# Designing a minibinder for a Pseudomonas DUF192 protein

The target is a DUF192 domain-containing protein from Pseudomonas, possibly a single domain of it. Its site consists mostly of loops that mix aromatic, aliphatic and polar side chains.

Target sequence: MLNRCLPALLLGSVLTAPAHSADCRLSFQNGATLDLPVATTEAAQAQGLTGRADPGRGMLFLWTTPAVRFVWMKNTPALLEAAWIGADGVIQSVQELEPHTTTKHSSLRPALAIIEVPRGQFANLGIERGSTITGSTCFNL

Starting minibinder, 63 residues: MTEEEREQFEKFRRAFARAAREAGHDPEDFSESAFRALFERYKDLSEEELVRVLRRPFKNIRH

Computed backbone of the complex, before any changes:
Amino acid sequence: MLNRCLPALLLGSVLTAPAHSADCRLSFQNGATLDLPVATTEAAQAQGLTGRADPGRGMLFLWTTPAVRFVWMKNTPALLEAAWIGADGVIQSVQELEPHTTTKHSSLRPALAIIEVPRGQFANLGIERGSTITGSTCFNL
Amino acid sequence: MTEEEREQFEKFRRAFARAAREAGHDPEDFSESAFRALFERYKDLSEEELVRVLRRPFKNIRH
Repeated sequence: MLNRCLPALLLGSVLTAPAHSADCRLSFQNGATLDLPVATTEAAQAQGLTGRADPGRGMLFLWTTPAVRFVWMKNTPALLEAAWIGADGVIQSVQELEPHTTTKHSSLRPALAIIEVPRGQFANLGIERGSTITGSTCFNL
Repeated sequence: MTEEEREQFEKFRRAFARAAREAGHDPEDFSESAFRALFERYKDLSEEELVRVLRRPFKNIRH
């Protein structure tokens, strides 16, 4: 019995604190997964990936209610693509985003979230219009 | 396109342009899909209602 070691292993609890709310894991019907930083505040969403030549894993933009939303690539050097998520968890559209442009892009219908990733990643994961999210660690379907 | 549809479209186009300019944007600097999505959703609103509902989203462009 290692009960005397439990207090020391509780350091693991402190060191392995529950998943940070800044990340969201998405699971798709085809078995693909995405684990992305999530922007839920107006400030984080306005900042997005601005100024980043290396976007890392990308970003999930998440709202509490579906609405028609706008994004642009102002001051954003990365090569990105975006996927709009409906309240039903279905990918509405995938759009290529051109670096350093101020063109306002929008969802076709009210969207709950936007996934932005390095260009080509959706194809690599088999994610396209009609792809269905089956699980999420940061919002309910 | 019927005369009513033309008038509805022109009303929307005016309100869209007004809301965009009030938010500091060029009305021509929106993707065609963005314009179409808003038209399909809001085409039945009055011009004043359109400007009102578009004001906030046009000021809050996300990355």

The binder's middle loop runs along target Thr102 to Lys104, helices 2 and 3 meet target Phe70, and the C-terminal tail reaches target Gln45 and Trp72.

All structures and binding effects here are computational predictions, with no experimental measurements behind them. Each step applies swaps to the reference, the best design so far, and is compared with it.

## Step 1: D29H/P57I

What do histidine in the middle loop and isoleucine in helix 3 do?

Result: Predicted binding is reduced. Binder Asp29 forms a salt bridge with target Lys104, and binder Pro57 rests on target Phe70. The variant cannot be placed reliably, but losing the negative charge may contribute.

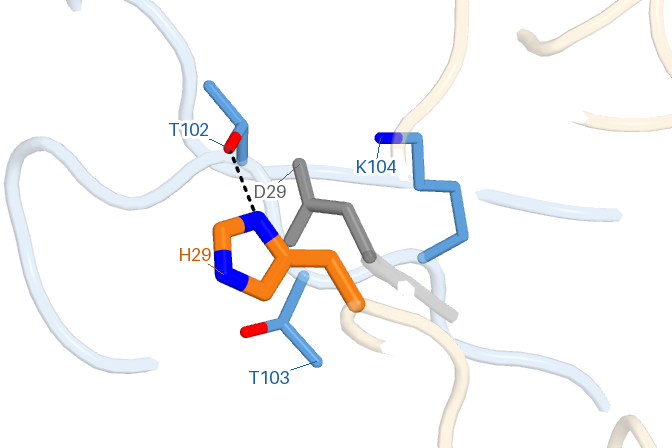
D29H, with the old side chain gray, the new one orange, and target Thr102, Thr103 and Lys104 blue. In every panel, a dashed line is a polar contact in that particular model; the text follows the consensus of the predictions, so the two can differ.

## Step 2: F30W/L38Y

How do larger rings fare in the middle loop and helix 2?

Result: They are predicted to weaken binding. Binder Phe30 and Leu38 both lie against target Phe70. Extra bulk may crowd that ring, though the new arrangement is uncertain.

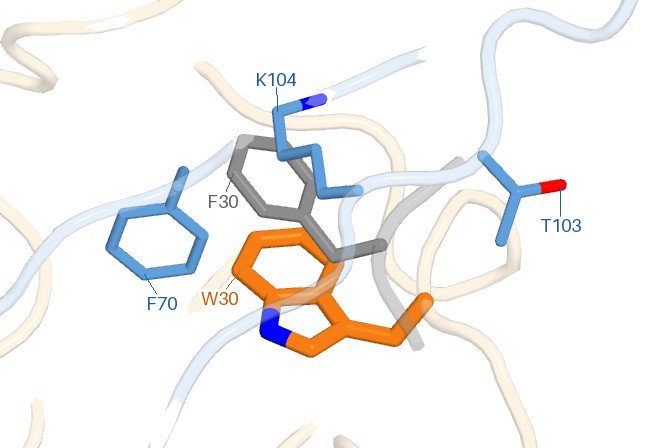
F30W beside target Phe70, Thr103 and Lys104.

## Step 3: R36M/P57L

What about methionine in helix 2 and leucine in helix 3?

Result: The pair is predicted to be deleterious. Binder Arg36 has no stable partner, while binder Pro57 meets target Phe70. Without a dependable model of the variant, the contacts offer no explanation.

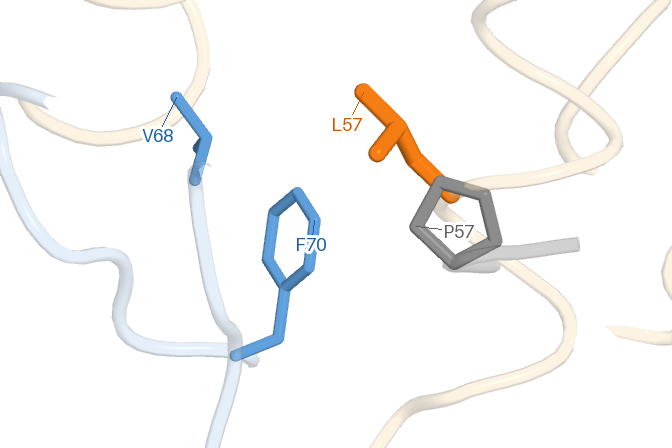
P57L near target Val68 and Phe70.

## Step 4: S33I/P57L/R62I

What follows from aliphatic swaps in helix 2, helix 3 and the tail?

Result: They are predicted to boost binding greatly, and this becomes the reference. Binder Ile62 keeps arginine's contacts with target Gln45 and Trp63 and its backbone hydrogen bonds to target Phe70 and Trp72. It also reaches target Phe61, Val71 and Ile114, a hydrophobic cluster that probably suits it better than a charged residue.

Binder Ile33 settles against target Ser107 and Leu108, where serine made only glancing contact, and binder Arg36 joins it on Leu108. Binder Leu57 merely grazes the target, while binder Ser31 loses a hydrogen bond and Ala34 a contact. No swap can be credited alone.

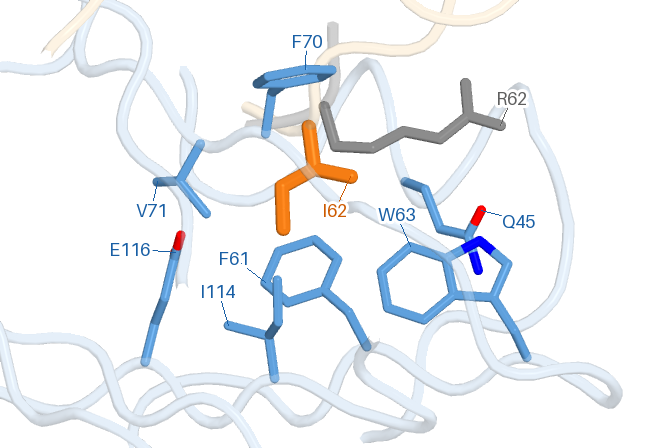
R62I among target Phe61, Trp63, Val71 and Ile114.

## Step 5: R36V/F58I/I62W

What if two helical side chains shrink while the tail gains tryptophan?

Result: Predicted binding is sharply reduced. Binder Arg36 and Phe58 cover target Leu108 and Phe70, respectively. Smaller replacements may leave gaps, and binder Trp62 may overfill the hydrophobic cluster, but no reliable structure emerges.

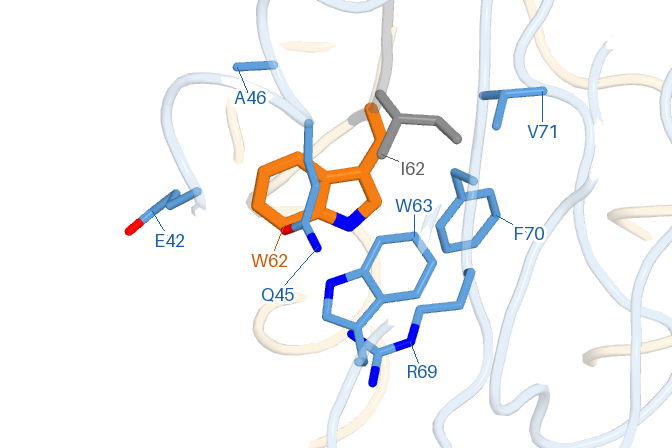
I62W with target Gln45, Trp63 and Val71.

## Step 6: F30E/F58V

How does the binder respond to replacing two phenylalanines?

Result: This is predicted to diminish binding greatly. Both rings, one in the middle loop and one in helix 3, press on target Phe70. The new contacts are unresolved, but charged glutamate and small valine are plausibly poor substitutes.

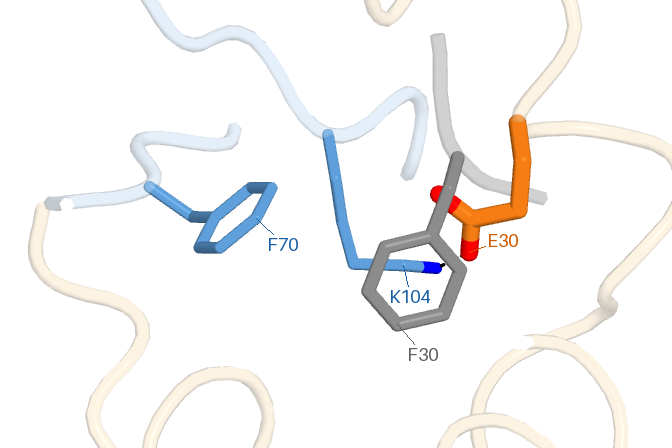
F30E beside target Phe70 and Lys104.

## Step 7: R36E/A37R/N60S

What comes of rearranging charge on helix 2 and putting serine in the tail?

Result: The swaps are predicted to be strongly deleterious, leaving the binder's placement uncertain. Binder Arg36 and Ala37 touch target Leu108, and binder Asn60 brushes target Glu42. Arginine may not fit where alanine sits.

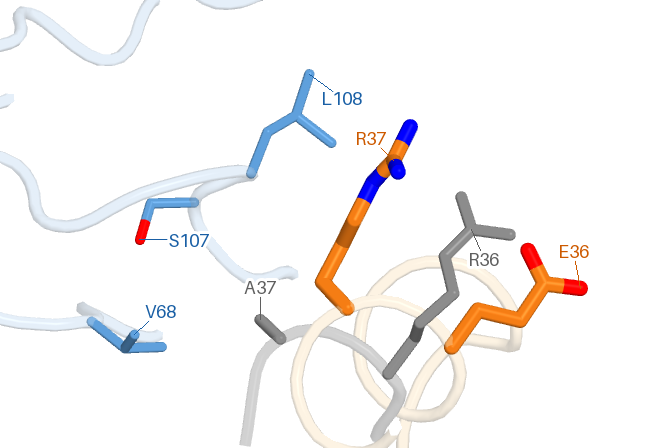
A37R and R36E near target Val68, Ser107 and Leu108.

## Step 8: A37L/L38W

What happens when two neighbors on helix 2 grow?

Result: Predicted binding is much reduced. Binder Ala37 faces target Leu108, and binder Leu38 faces target Val68 and Phe70. Larger residues could push the helix away, though no trustworthy model shows this.

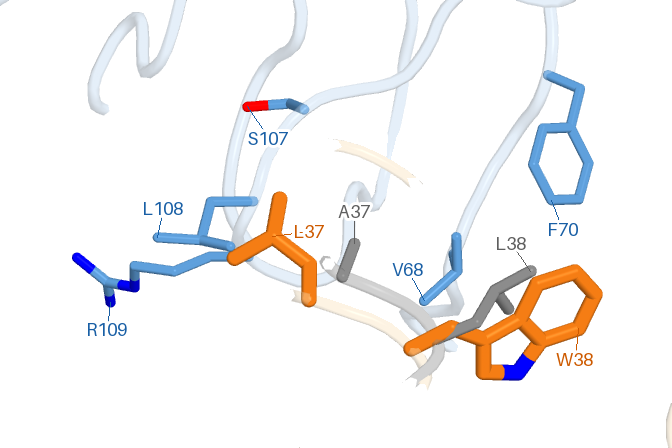
L38W and A37L laid onto the earlier design's pose, with target Val68, Phe70 and Leu108.

## Step 9: L38W/I61Y

And the same tryptophan with tyrosine in the tail?

Result: This is predicted to weaken binding severely. Binder Ile61 nestles among target Phe70, Val71, Trp72 and Lys104, where tyrosine may be too large. The variant's position is unclear, and binder Trp38 could equally be responsible.

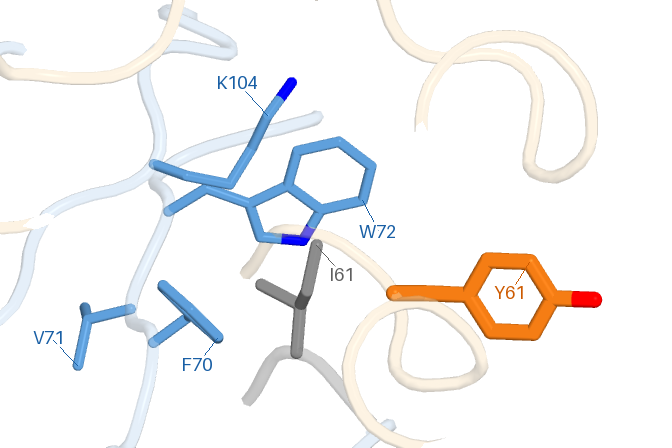
I61Y laid onto the earlier design's pose, with target Phe70, Val71, Trp72 and Lys104.

## Step 10: H25D/I33W/I62Q

How do two polar loop swaps combine with tryptophan in helix 2?

Result: They are predicted to diminish binding steeply, with no dependable docking. Binder His25 leans on target Trp72 and Lys104, and binder Ile33 on target Ser107 and Leu108. Both fits may suffer, and polar binder Gln62 probably suits the hydrophobic cluster poorly.

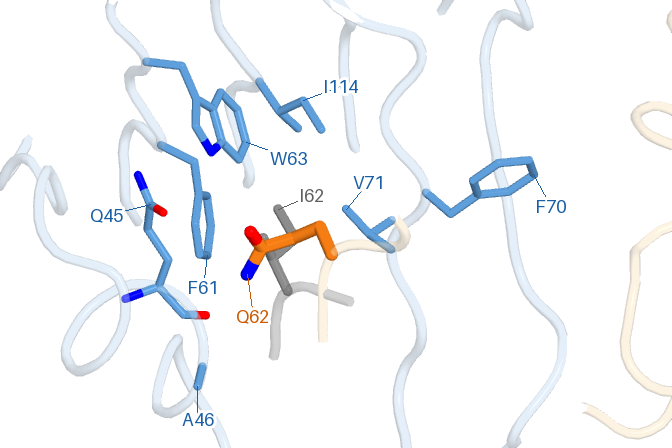
I62Q among target Phe61, Trp63, Val71 and Ile114.

## Step 11: I33W/I62L

What if that tryptophan comes with leucine in the tail?

Result: Predicted binding is again greatly reduced, and the new contacts are unknown. Leucine preserves hydrophobicity, so the cluster around target Val71 may prefer isoleucine's shape, or binder Trp33 may be too bulky beside target Leu108.

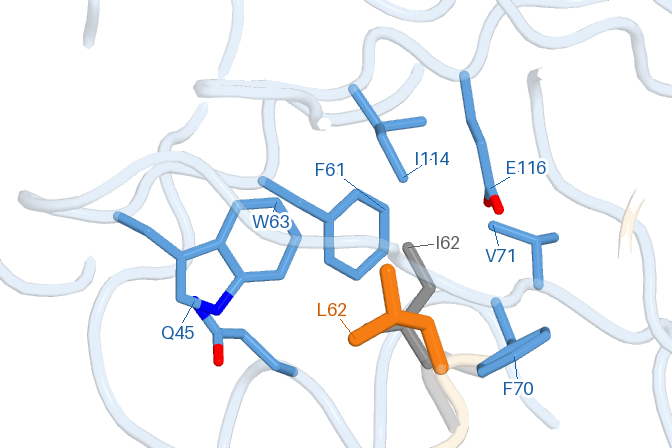
I62L among target Phe61, Trp63, Val71 and Ile114.

## Step 12: D29Q/S31N/L57V

What do two amides in the middle loop and valine in helix 3 bring?

Result: They are predicted to be highly deleterious. Binder Asp29 and Ser31 pair with the backbone of target Lys104, while binder Leu57 skims target Val68 and Phe70. The variant has no settled placement; losing the Asp29 salt bridge may loosen the loop.

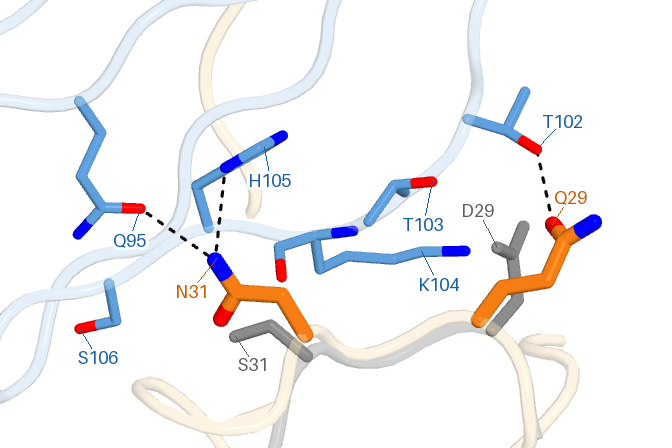
D29Q and S31N along target Thr102 to Ser106.

## Step 13: I61V/I62P

How does the tail take valine and proline?

Result: The pair is predicted to weaken binding greatly. Proline lacks the amide hydrogen needed to fully reproduce binder Ile62's backbone bonds with target Phe70 and Trp72, and binder Val61 offers those rings less surface. Either could matter, as the new geometry is undetermined.

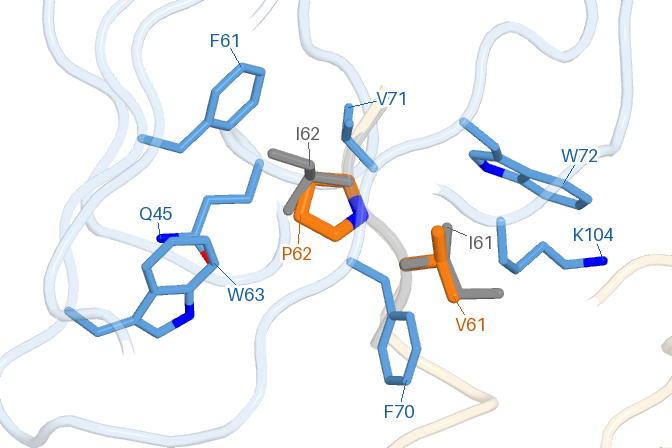
I62P and I61V with target Phe70, Val71 and Trp72.

## Step 14: D26W/F30W/R41F

What is the effect of three aromatic swaps across the middle loop and helix 2?

Result: Predicted binding is heavily reduced. Binder Trp26, like the aspartate, finds no lasting partner, and binder Trp30 retains contact with target Phe70 and Lys104. Binder Phe41 keeps target Pro110 and adds Val68. Binder Asp29 loses a hydrogen bond to target Thr103, but binder Ser31 gains one to target Lys104, so the contacts do not explain so large a drop.

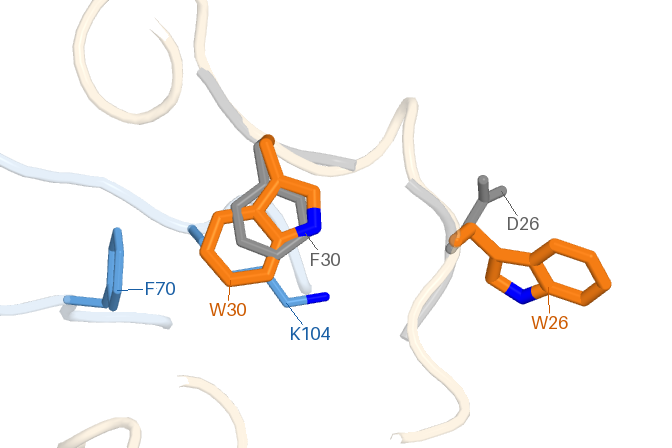
F30W and D26W with target Phe70 and Lys104.

## Step 15: D29E/N60H

What about a longer acid in the middle loop and histidine in the tail?

Result: The pair is predicted to strengthen binding and becomes the reference. Binder Glu29 gives up hydrogen bonds to target Thr103 but keeps one to Thr102 and the Lys104 salt bridge. Binder His60 lies against target Glu42 and hydrogen-bonds to it, whereas asparagine hardly reached it. Binder Ser31 also regains a bond to the target Lys104 backbone. Adding a polar contact while conserving the charge may explain the gain.

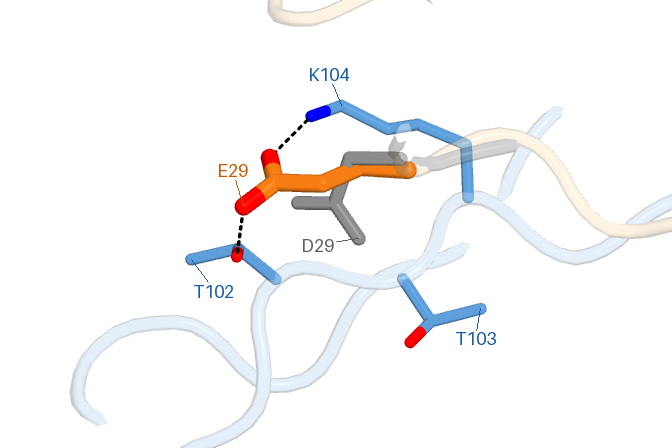
D29E beside target Thr102, Thr103 and Lys104.

## Step 16: F30N/R36N

How do asparagines fare in the middle loop and helix 2?

Result: They are predicted to diminish binding drastically. Binder Phe30 covers target Phe70 and Lys104, and binder Arg36 covers target Leu108. Short polar residues probably cannot replace that packing, though the variant cannot be modelled with confidence.

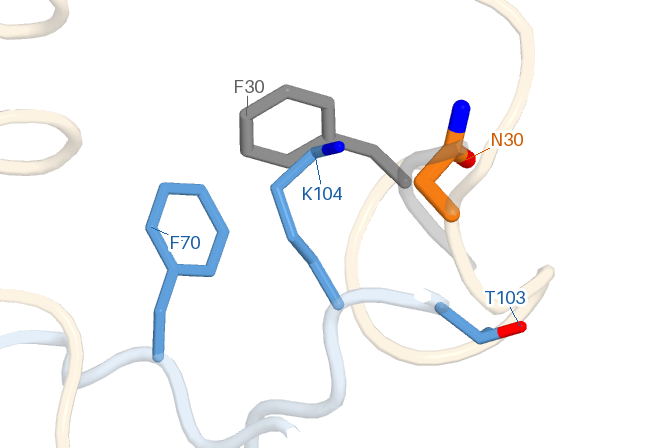
F30N beside target Phe70, Thr103 and Lys104.

## Step 17: R36L/H60K

What follows from leucine in helix 2 and lysine in the tail?

Result: Predicted binding is reduced. Binder Lys60 trades histidine's hydrogen bond and packing for a salt bridge with target Glu42, while binder Leu36 loses most of arginine's contact with target Leu108. The charge pair may not repay the lost packing.

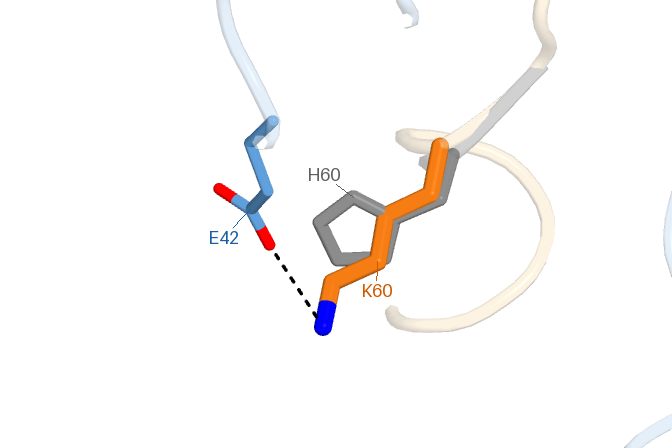
H60K with target Glu42.

## Step 18: E10R/L38A

What do a charge reversal in helix 1 and alanine in helix 2 do?

Result: They are predicted to be beneficial and are carried forward. Binder position 10 makes no steady target contact either way, and binder Ala38 gives up leucine's contacts with target Val68 and Phe70. However, binder Ala34, Arg41 and His63 now reach target His105, Val68 and Ala46, respectively. A smaller residue may let helix 2 settle differently, although neither swap is tested alone.

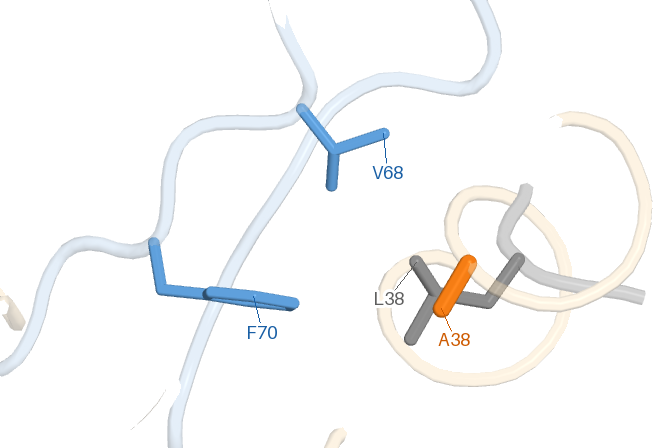
L38A near target Val68 and Phe70.

## The resulting design

The best design carries E10R/D29E/S33I/L38A/P57L/N60H/R62I. Its predicted binding is greatly improved over the start, and its interface is modelled with confidence.

Final sequence: MTEEEREQFRKFRRAFARAAREAGHDPEEFSEIAFRAAFERYKDLSEEELVRVLRRLFKHIIH

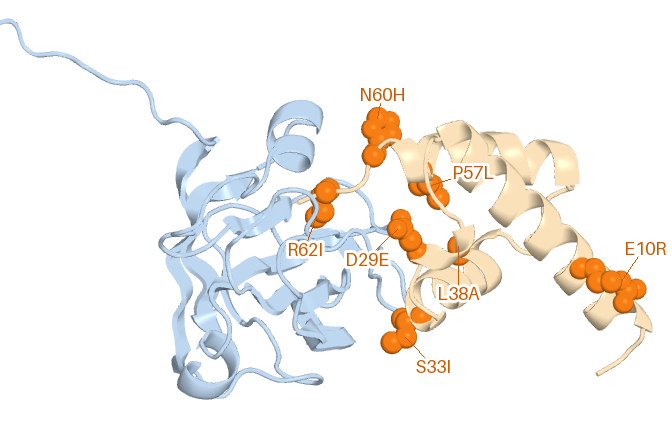
The final complex, with the target pale blue, the binder pale orange and side chains that differ from the start as orange spheres.

## What does this target want from a binder?

The predictions favor a tail that pairs its backbone with target Phe70 and Trp72. Binder Ile61 lies against those rings, Ile62 fills the hydrophobic cluster, and His60 and His63 add hydrogen bonds on either side.

They also favor surrounding target Phe70 with binder Phe30, Leu57 and Phe58, and holding target Lys104 with binder His25, Ser31 and an acid at position 29. On helix 2, binder Ile33, Arg36 and Ala37 cover target Leu108, with a small residue at binder position 38.

Predicted binding falls in variants that lose the acid at binder position 29, replace Phe30, Arg36, Phe58, Ile61 or Ile62, put tryptophan at 33, or enlarge 37 or 38. These swaps all come in combinations, so each is a reason for caution rather than a proven cause.